# A helical minibinder against a glycosyl transferase

The starting design is an 87-residue helical minibinder that lays three helices and a loop across a largely hydrophobic surface. Its target is a bacterial glycosyl transferase family 1 domain-containing protein, possibly just one domain of it. All structures and outcomes here come from computation, and none has been measured.

Target sequence: MKVAIVYDRVNKWGGAERVLLALHELFPKAPLYTSVYNPKTAPWARVFRVKASFLQYIPFASMFHELFAPFMPLAFMSFSFKKFDVVISVTSEYAKAVRVDKNTTHICYCLTPTRYLWSGYNEYFKNNFFRSFTIPIIFLLRIWDKKIAKTPKYYIAISLEIKKRIKKYYSRDSVVVYPSAGFSKKRGRALNTLSGYFLIVSRLVPYKRIDLAISACNKLNVPLLIIGKGMEEKRLKKMSGRSIFFPGNLTDDELSGYYKNCKALIFSGVEDFGLAIVEAQSFGKPVIAFNKGGAKEIVIDGKTGVLFKSQTSKSLIQALKKFEKMKFNTRSIHINAQRFSEKRFKEQFLSLVRQYVK

Starting design: MDPAALEFYGTVDARTLRSLDRFVDHFAASFNDRYTEEDLDLMMAMLRILIRFHEREYRRGYPRALDMYNVFLRSLQAVQAFRRRRQ

Here is the predicted structure of the unmutated complex.
């Protein structure tokens, strides 16, 4: 069975790229097709035979990528897959736009319907000075995205939330296969001397709502360690009281130590899945999370953590107070994390691919 | 090379022109029948909106982006014309 993998852009490292590495282990000979490739910012991709589109040769694309976003569908349509039995697109944008003939099965592992067109439109384009020009472009892109969305023969959703979005925006059914979380290896020792702290592991960007956790921990005067980088870093540090710490960049071993020693992970944002939530639970640690998106599917309220109902510091304060009165079974939390193991992902995904290729 | 394409490239600086030559070559090499007429029409419609925006907002609109959008539009028009001649 000859397999090709298609991904939106190979220029960063994050949760989605862990899925690509798991697919590489299933299909080690599969080439990776993508719109643009930057080997300096994506060293993880060295294990693949990467094939970039004609967009690779636009000299200003990295500086003005928003200006060239409308070209992405054509970039993916430009690839030929005649010698492949299966094309697996992994996408939150346009990698699903690839065209295959009747001898090739297109399976889309959908991370989300294109967020800036659908579920996230207002967040991306509120306060946009150029609304008179973005509205017509978004309208045309929505038409195109819906047509492109008919291209995959099969959809696999990363979560129940994404399955609902695929039905809502693309009118397609899908099977859920939760992504590979990739469990941290147990090794190294904890580098911090603090105990009894709450943990955040996240990019420091507005939609993660890390500000809510800082406000709550300031008010309760409880230790909070925040691990990550992002555009919000200065603002978050400025609002932080004495109990809030930013340890900086860490190795995987150092990060494992902070997971091992925390009281709980806090997750105050909304994500399509939530790999940091699964990571904390793999160390047997409870998670205090906003009851929406991926957190709702991972955290078992009262058993593996606490879900708070409103995205406010007040609601999080109540959840922290409730958490302090509760006891959690480390083994039960660890077992819950196994629902999202790499082995489980590989077994479920390969089973579906074999079923669909008949 | 099409004389119209050569005339267009003469309106950009030499560094931009060499980069556009590479893009045109790779875009042409990626040409295939998998692009429907609708795909080309949608892309060209969006390019015309972007061009109009940058012409109207010249001082704020990144003149190099305007040049690039015009190159892309002409390239898509040439692809469409080539396909119609084969019809």
């Amino acid at each position: 069975m000859k397999v090709a993998i298609v991904y939106d852009r190979v220029n960063k490292w994050g949760g989605a790229e862990r899925v690509l590495l798991a697919l590489h282990e299933l299909f080690p000979k599969a080439p990776l097709y993508t719109s643009v490739y930057n080997p300096k910012t994506a060293p993880w991709a060295r294990v693949f035979r990467v094939k970039a589109s004609f967009l690779q040769y636009i000299p200003f694309a990295s500086m003005f990528h928003e200006l060239f976003a409308p070209f992405m569908p054509l970039a993916f349509m430009s690839f030929s897959f005649k010698k492949f039995d299966v094309v697996i697109s992994v996408t939150s944008e346009y990698a699903k736009a690839v065209r295959v003939d009747k001898n090739t099965t297109h399976i889309c592992y959908c991370l989300t319907p294109t967020r800036y067109l659908w579920s996230g439109y207002n967040e991306y384009f509120k306060n946009n000075f150029f609304r008179s020009f973005t509205i017509p472009i978004i309208f045309l892109l929505r038409i195109w995205d819906k047509k492109i969305a008919k291209t995959p023969k099969y959809y696999i959703a990363i979560s129940l939330e994404i399955k609902k979005r695929i039905k809502k925006y693309y009118s397609r059914d899908s099977v859920v296969v939760y992504p590979s979380a990739g469990f941290s290896k147990k090794r190294g020792r904890a580098l911090n001397t603090l105990s009894g702290y709450f943990l955040i592991v996240s990019r420091l960007v507005p939609y993660k709502r890390i500000d809510l956790a800082i406000s709550a921990c300031n008010k309760l005067n409880v230790p909070l360690l925040i691990i990550g980088k992002g555009m919000e870093e200065k603002r978050l540090k400025k609002m932080s009281g004495r109990s809030i710490f930013f340890p900086g960049n860490l190795t995987d071993d150092e990060l494992s130590g902070y997971y091992k020693n925390c009281k709980a992970l806090i997750f105050s944002g909304v994500e399509d899945f939530g790999l940091a939530i699964v990571e904390a639970q793999s160390f047997g640690k409870p998670v205090i999370a906003f009851n929406k998106g991926g957190a709702k599917e991972i955290v078992i309220d009262g058993k593996t953590g606490v879900l708070f109902k409103s995205q406010t510091s007040k609601s999080l304060i109540q959840a922290l107070k409730k958490f302090e009165k509760m006891k959690f079974n480390t083994r039960s939390i660890h077992i819950n994390a196994q629902r999202f193991s790499e082995k489980r992902f590989k077994e479920q995904f390969l089973s579906l691919v074999r079923q669909y290729v008949k | 090379m099409d004389p119209a394409a050569l005339e267009f490239y003469g309106t950009v600086d030499a560094r931009t022109l060499r980069s556009l030559d590479r893009f045109v070559d790779h875009f042409a090499a990626s040409f295939n029948d998998r692009y429907t007429e609708e795909d080309l029409d949608l892309m060209m419609a969006m390019l015309r909106i972007l061009i109009r925006f940058h012409e109207r907002e010249y001082r704020r609109g990144y003149p190099r982006a305007l040049d690039m959008y015009n190159v892309f539009l002409r390239s898509l028009q040439a692809v469409q014309a080539f396909r119609r001649r084969r019809q």

Binder helix 2 covers target Phe54, Tyr57 and Ile58, and the following loop hydrogen-bonds to the target backbone around Met77. Helix 3 runs from target Arg99 and Lys147, past Trp144, to Phe129. Helix 4 rests on target Phe68 and Phe71.

Each mutant is compared with the template, meaning the best design so far, initially the starting design.

## Helix 2, the loop and the charged patch

What happens when p.Phe23Tyr and p.Phe27Leu in binder helix 2 are combined with p.Glu38His in helix 3?

Prediction: The mutant is a far poorer predicted binder. Binder residue 23 still meets target Phe54 and Ile58, and residue 27 still meets Phe54. Binder His38 touches target Lys147 but lacks the glutamate's salt bridge, and the binder loop loses hydrogen bonds to the backbone of target Met77 and Ser78. These polar losses may explain the decline, though no substitution is tested alone.

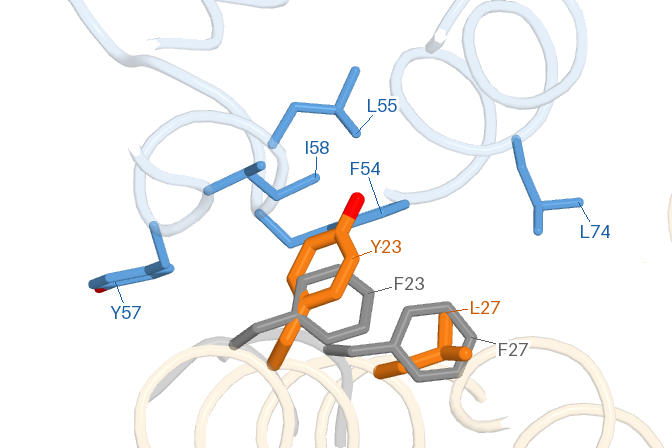
Substitutions p.Phe23Tyr and p.Phe27Leu near target Phe54, Ile58 and Leu74, with old side chains gray, new ones orange and target residues blue. Here and below, any dashes link polar atoms that lie close in one sampled model; the text counts only contacts that most of the models share.

How does the design respond to p.Arg34Val in the loop, with p.Asp39Phe and p.Arg56Leu in helix 3?

Prediction: It becomes a much poorer predicted binder, with no reliable placement on the target. In the template, binder Arg34 hydrogen-bonds to the backbone of target Met77, Ser78 and Phe79, and binder Arg56 leans on target Phe133. Binder Asp39 forms a salt bridge with target Arg99 and a hydrogen bond with Trp144. Hydrophobic side chains cannot make these polar bonds, which probably contributes.

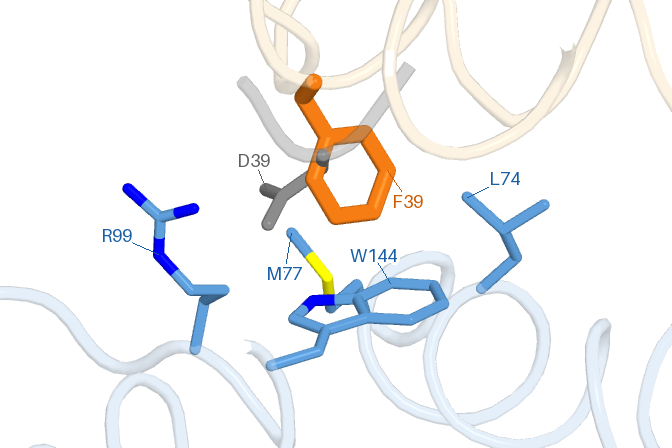
Substitution p.Asp39Phe beside target Met77, Arg99 and Trp144.

What does p.Tyr35Leu, in the loop, do alone?

Prediction: It gives a poorer predicted binder. Leucine keeps the tyrosine's contacts with target Leu74 and Met77, but no longer reaches Ser78 and has no hydroxyl for the Leu74 backbone. Nearby, binder Phe27 and Phe31 gain contacts while Ser19, Phe23 and His26 lose some. In this template, the missing hydrogen bond or the altered seating of helix 2 could be responsible.

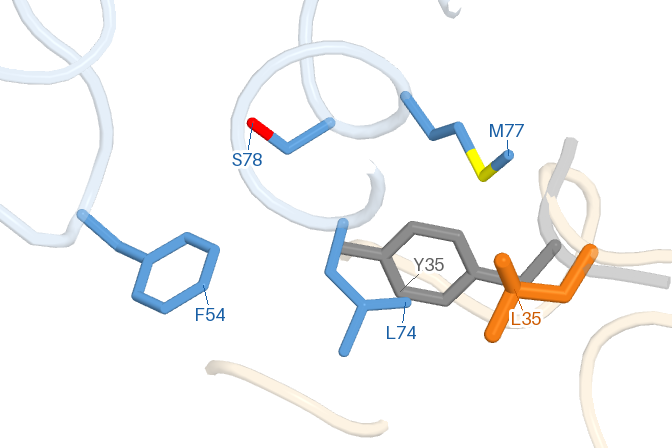
Substitution p.Tyr35Leu among target Leu74, Met77 and Ser78.

## Helices 3 and 4 and their neighbours

What follows from p.Phe72Gln in helix 4?

Prediction: A far poorer predicted binder results. Binder Phe72 lies against target Ile58 and Phe71, whereas the glutamine mutant cannot be placed with confidence. Since this is the only substitution, the position clearly matters. A polar amide is presumably a poor replacement for a ring between hydrophobic side chains.

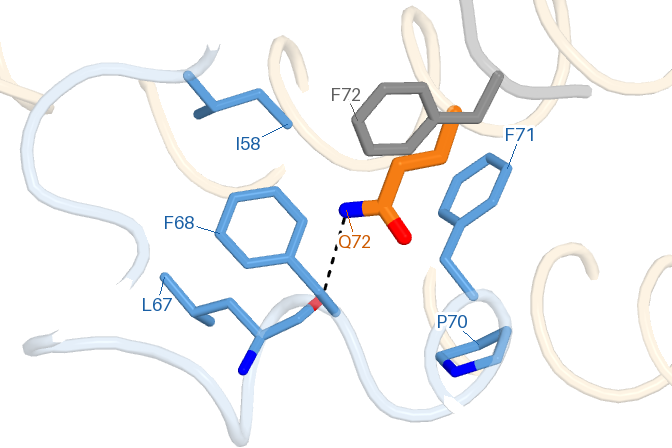
Substitution p.Phe72Gln near target Ile58, Phe68 and Phe71.

How does p.Ile49Leu in helix 3 fare alongside p.Tyr69Leu and p.Phe72Asn in helix 4?

Prediction: This mutant is a much poorer predicted binder, and its position on the target is uncertain. In the template, binder Ile49 touches target Ile137, while binder Tyr69 contacts target Phe68 and Phe71 and hydrogen-bonds to the Leu67 backbone. Another amide replacing binder Phe72 is a plausible cause, but the two leucines cannot be judged separately.

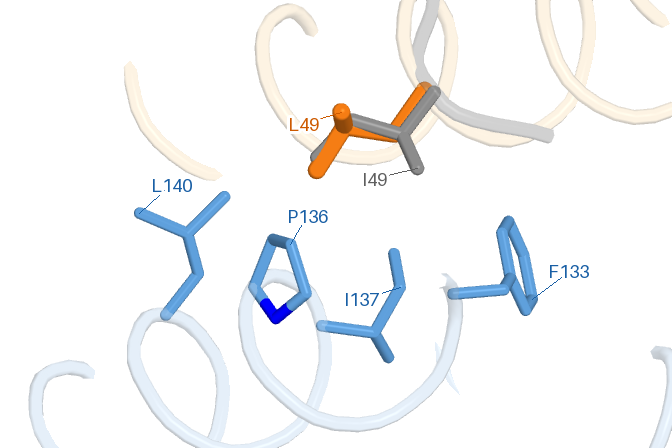
Substitution p.Ile49Leu facing target Phe133, Pro136, Ile137 and Leu140.

What is the effect of p.Leu42Phe, p.Leu50Tyr and p.Arg56Lys, all in helix 3?

Prediction: The result is a poorer predicted binder. Binder Phe42 keeps target Trp144 and adds Leu140, and binder Tyr50 keeps target Ile137 and adds Pro70. However, binder Lys56 loses the arginine's contact with target Phe133. Hydrogen bonds from binder Asp39 to target Trp144 and from binder Arg34 to the target Met77 backbone also disappear. The larger rings may gain surface at the expense of the surrounding fit.

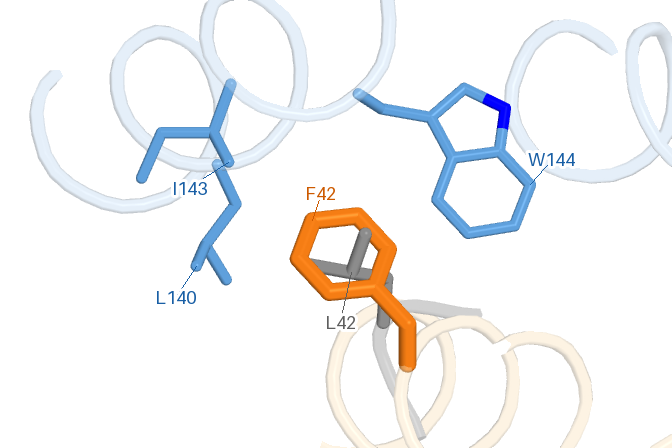
Substitution p.Leu42Phe next to target Leu140, Ile143 and Trp144.

What comes of p.Phe23Leu in helix 2, p.Tyr35Ile in the loop and p.Asp39Met in helix 3?

Prediction: Together they make a far poorer predicted binder, for which no dependable arrangement emerges. They remove the ring that met target Phe54 and Ile58, the hydroxyl bonded to the target Leu74 backbone, and the carboxylate that engaged target Arg99 and Trp144. A hydrophobic replacement for binder Asp39 again accompanies a large decline, which is suggestive but does not isolate the cause.

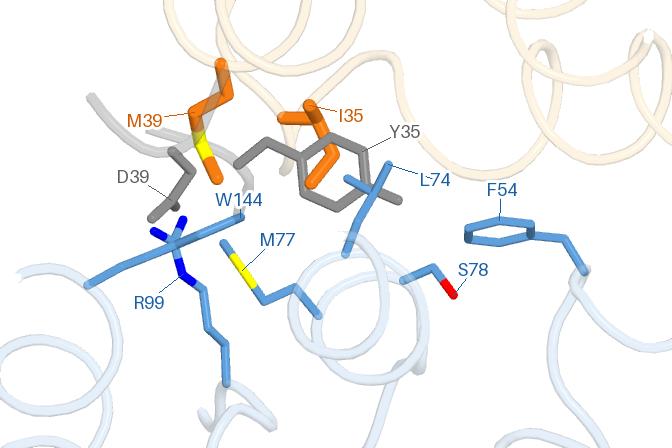
Substitutions p.Asp39Met and p.Tyr35Ile with target Leu74, Met77, Arg99 and Trp144.

What happens with p.Ser75Met in helix 4?

Prediction: The mutant is a far better predicted binder and becomes the template. Serine made no consistent contact, whereas methionine reaches target Phe68 and Phe71. Its long, flexible, sulfur-containing side chain is well suited to aromatic rings.

The binder also shifts, bringing its Ala4 and Ala5 onto target Phe129 and its Phe8 onto target Met63, while giving up some contacts with target Ser78 and Pro70. The gain belongs to this one substitution and probably reflects both local packing and the new placement.

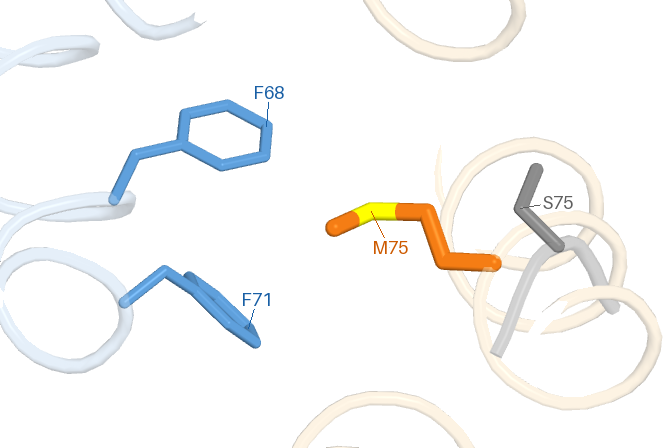
Substitution p.Ser75Met beside target Phe68 and Phe71.

With binder Met75 carried forward, what do p.Phe27Val in helix 2 and p.Met43Ala and p.Leu47Arg in helix 3 do?

Prediction: They yield a much poorer predicted binder. Binder Val27 still touches target Phe54, but binder Ala43 meets only target Trp144, where methionine covered Phe71 and Leu74. Binder Arg47 loses the leucine's contact with target Phe71 and finds no stable partner. New polar bonds from binder Thr36 and Asp39 to target Lys147 apparently cannot offset the thinner hydrophobic packing.

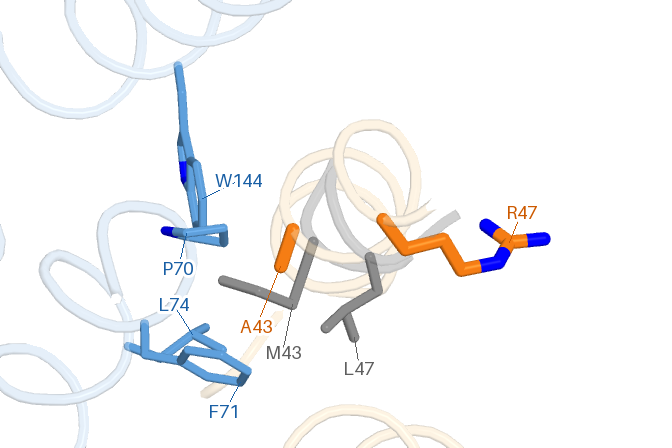
Substitutions p.Met43Ala and p.Leu47Arg near target Phe71, Leu74 and Trp144.

## Around target Phe54 and Phe129

How does the template respond to p.Phe23Val in helix 2, with p.Asp39Phe and p.Phe53Leu in helix 3?

Prediction: The outcome is a far poorer predicted binder. Binder Phe23 spans target Phe54, Leu55, Tyr57, Ile58 and Phe68 in this template, and valine retains only Tyr57 and Ile58. Binder Phe39 adds target Ile148 but forfeits the salt bridge to Arg99 and the hydrogen bond to Trp144. Binder Leu53 keeps target Phe133 and exchanges Phe129 for Phe130. The shorter reach at position 23 and the lost polar bonds at 39 are both plausible contributors.

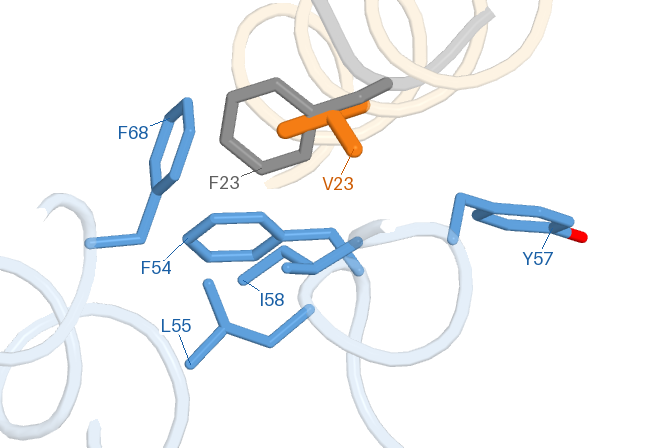
Substitution p.Phe23Val among target Phe54, Tyr57, Ile58 and Phe68.

What does p.Ser30Lys do at the end of helix 2?

Prediction: The mutant is an essentially equivalent predicted binder, so the template stays. Serine and lysine both touch target Phe54, and the added charge gains no partner on the target. This suggests a tolerant position at the rim of the interface.

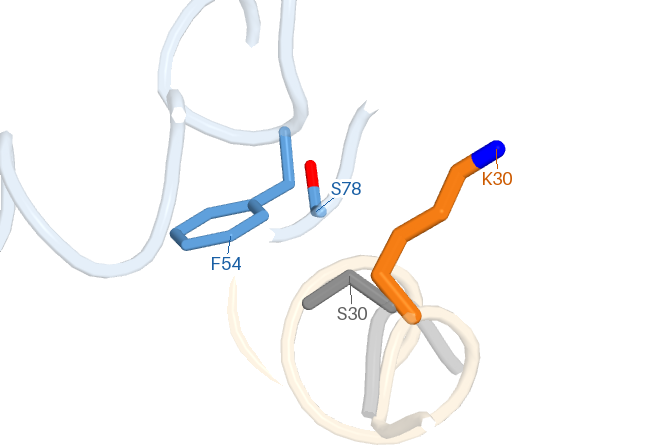
Substitution p.Ser30Lys near target Phe54 and Ser78.

What follows from p.Phe23Met in helix 2, p.Tyr35Leu in the loop and p.Glu57Leu in helix 3?

Prediction: This is a better predicted binder, and all three substitutions enter the template. Binder Met23 preserves the phenylalanine's contacts except target Leu55. Binder Leu35 keeps target Leu74 and Met77 without the tyrosine's hydrogen bond. Binder Leu57 settles against target Phe129, a hydrophobic ring that glutamate only grazed.

Elsewhere, binder Ser19 gains a hydrogen bond to the target Tyr57 backbone, and contacts near the binder's N-terminus rearrange. Because p.Tyr35Leu alone was unfavorable in the starting design, the other substitutions may outweigh it, or the shifted binder may tolerate it better. None can be credited individually.

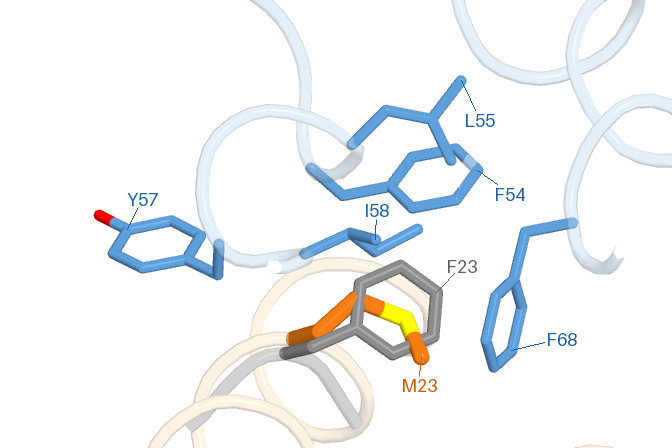
Substitution p.Phe23Met among target Phe54, Tyr57, Ile58 and Phe68.

What is the effect of p.Ser30Gly in helix 2 of this template?

Prediction: As a predicted binder the mutant is about the same, and serine is retained. Binder Ser30 only brushes target Phe54, Leu74 and Ser78, and glycine brushes just Ser78. Binder Thr36 and Asp39 lose their polar bonds to target Lys147, while binder Glu38 gains packing there. As with lysine, the side chain at position 30 seems to matter little.

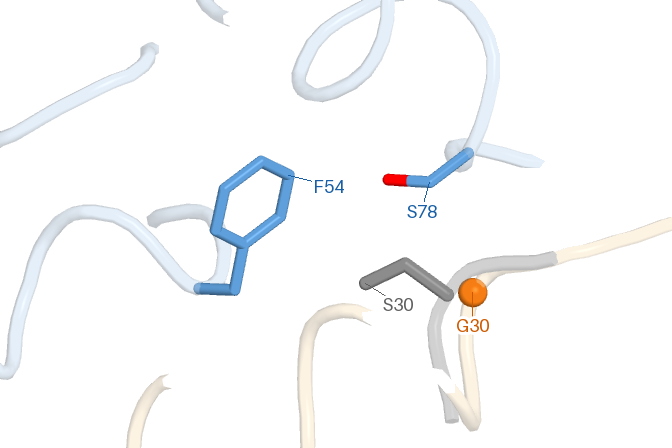
Substitution p.Ser30Gly near target Phe54 and Ser78.

## The whole interface

The best design carries p.Phe23Met, p.Tyr35Leu, p.Glu57Leu and p.Ser75Met. It is a far better predicted binder than the starting design, and its interface is modelled with confidence.

Final design: MDPAALEFYGTVDARTLRSLDRMVDHFAASFNDRLTEEDLDLMMAMLRILIRFHERLYRRGYPRALDMYNVFLRMLQAVQAFRRRRQ

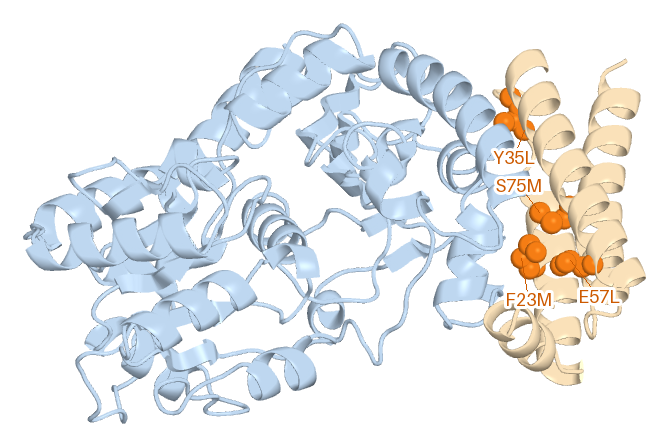
The final complex, with the target pale blue, the binder pale orange and side chains that differ from the start as orange spheres.

The predictions favor hydrophobic side chains long enough to reach the target's aromatic rings. The clearest evidence is for binder Phe72 and Met75, in the patch around target Phe68 and Phe71. Combined mutants also support, less directly, methionine or phenylalanine at binder position 23, Met43 and Leu47 in the centre, and Leu57 against target Phe129.

At the charged patch, they favor keeping binder Arg34, Glu38 and Asp39 as polar partners for the target backbone and for target Arg99, Trp144 and Lys147, although none was changed alone. Binder position 30 accepts serine, lysine or glycine, while leucine at 35 appears in an improved design only with other substitutions.

The predictions disfavor a polar amide at binder position 72. They also disfavor the tested combinations that make position 39 hydrophobic, shorten 43 while charging 47, or put aromatic rings at 42 and 50.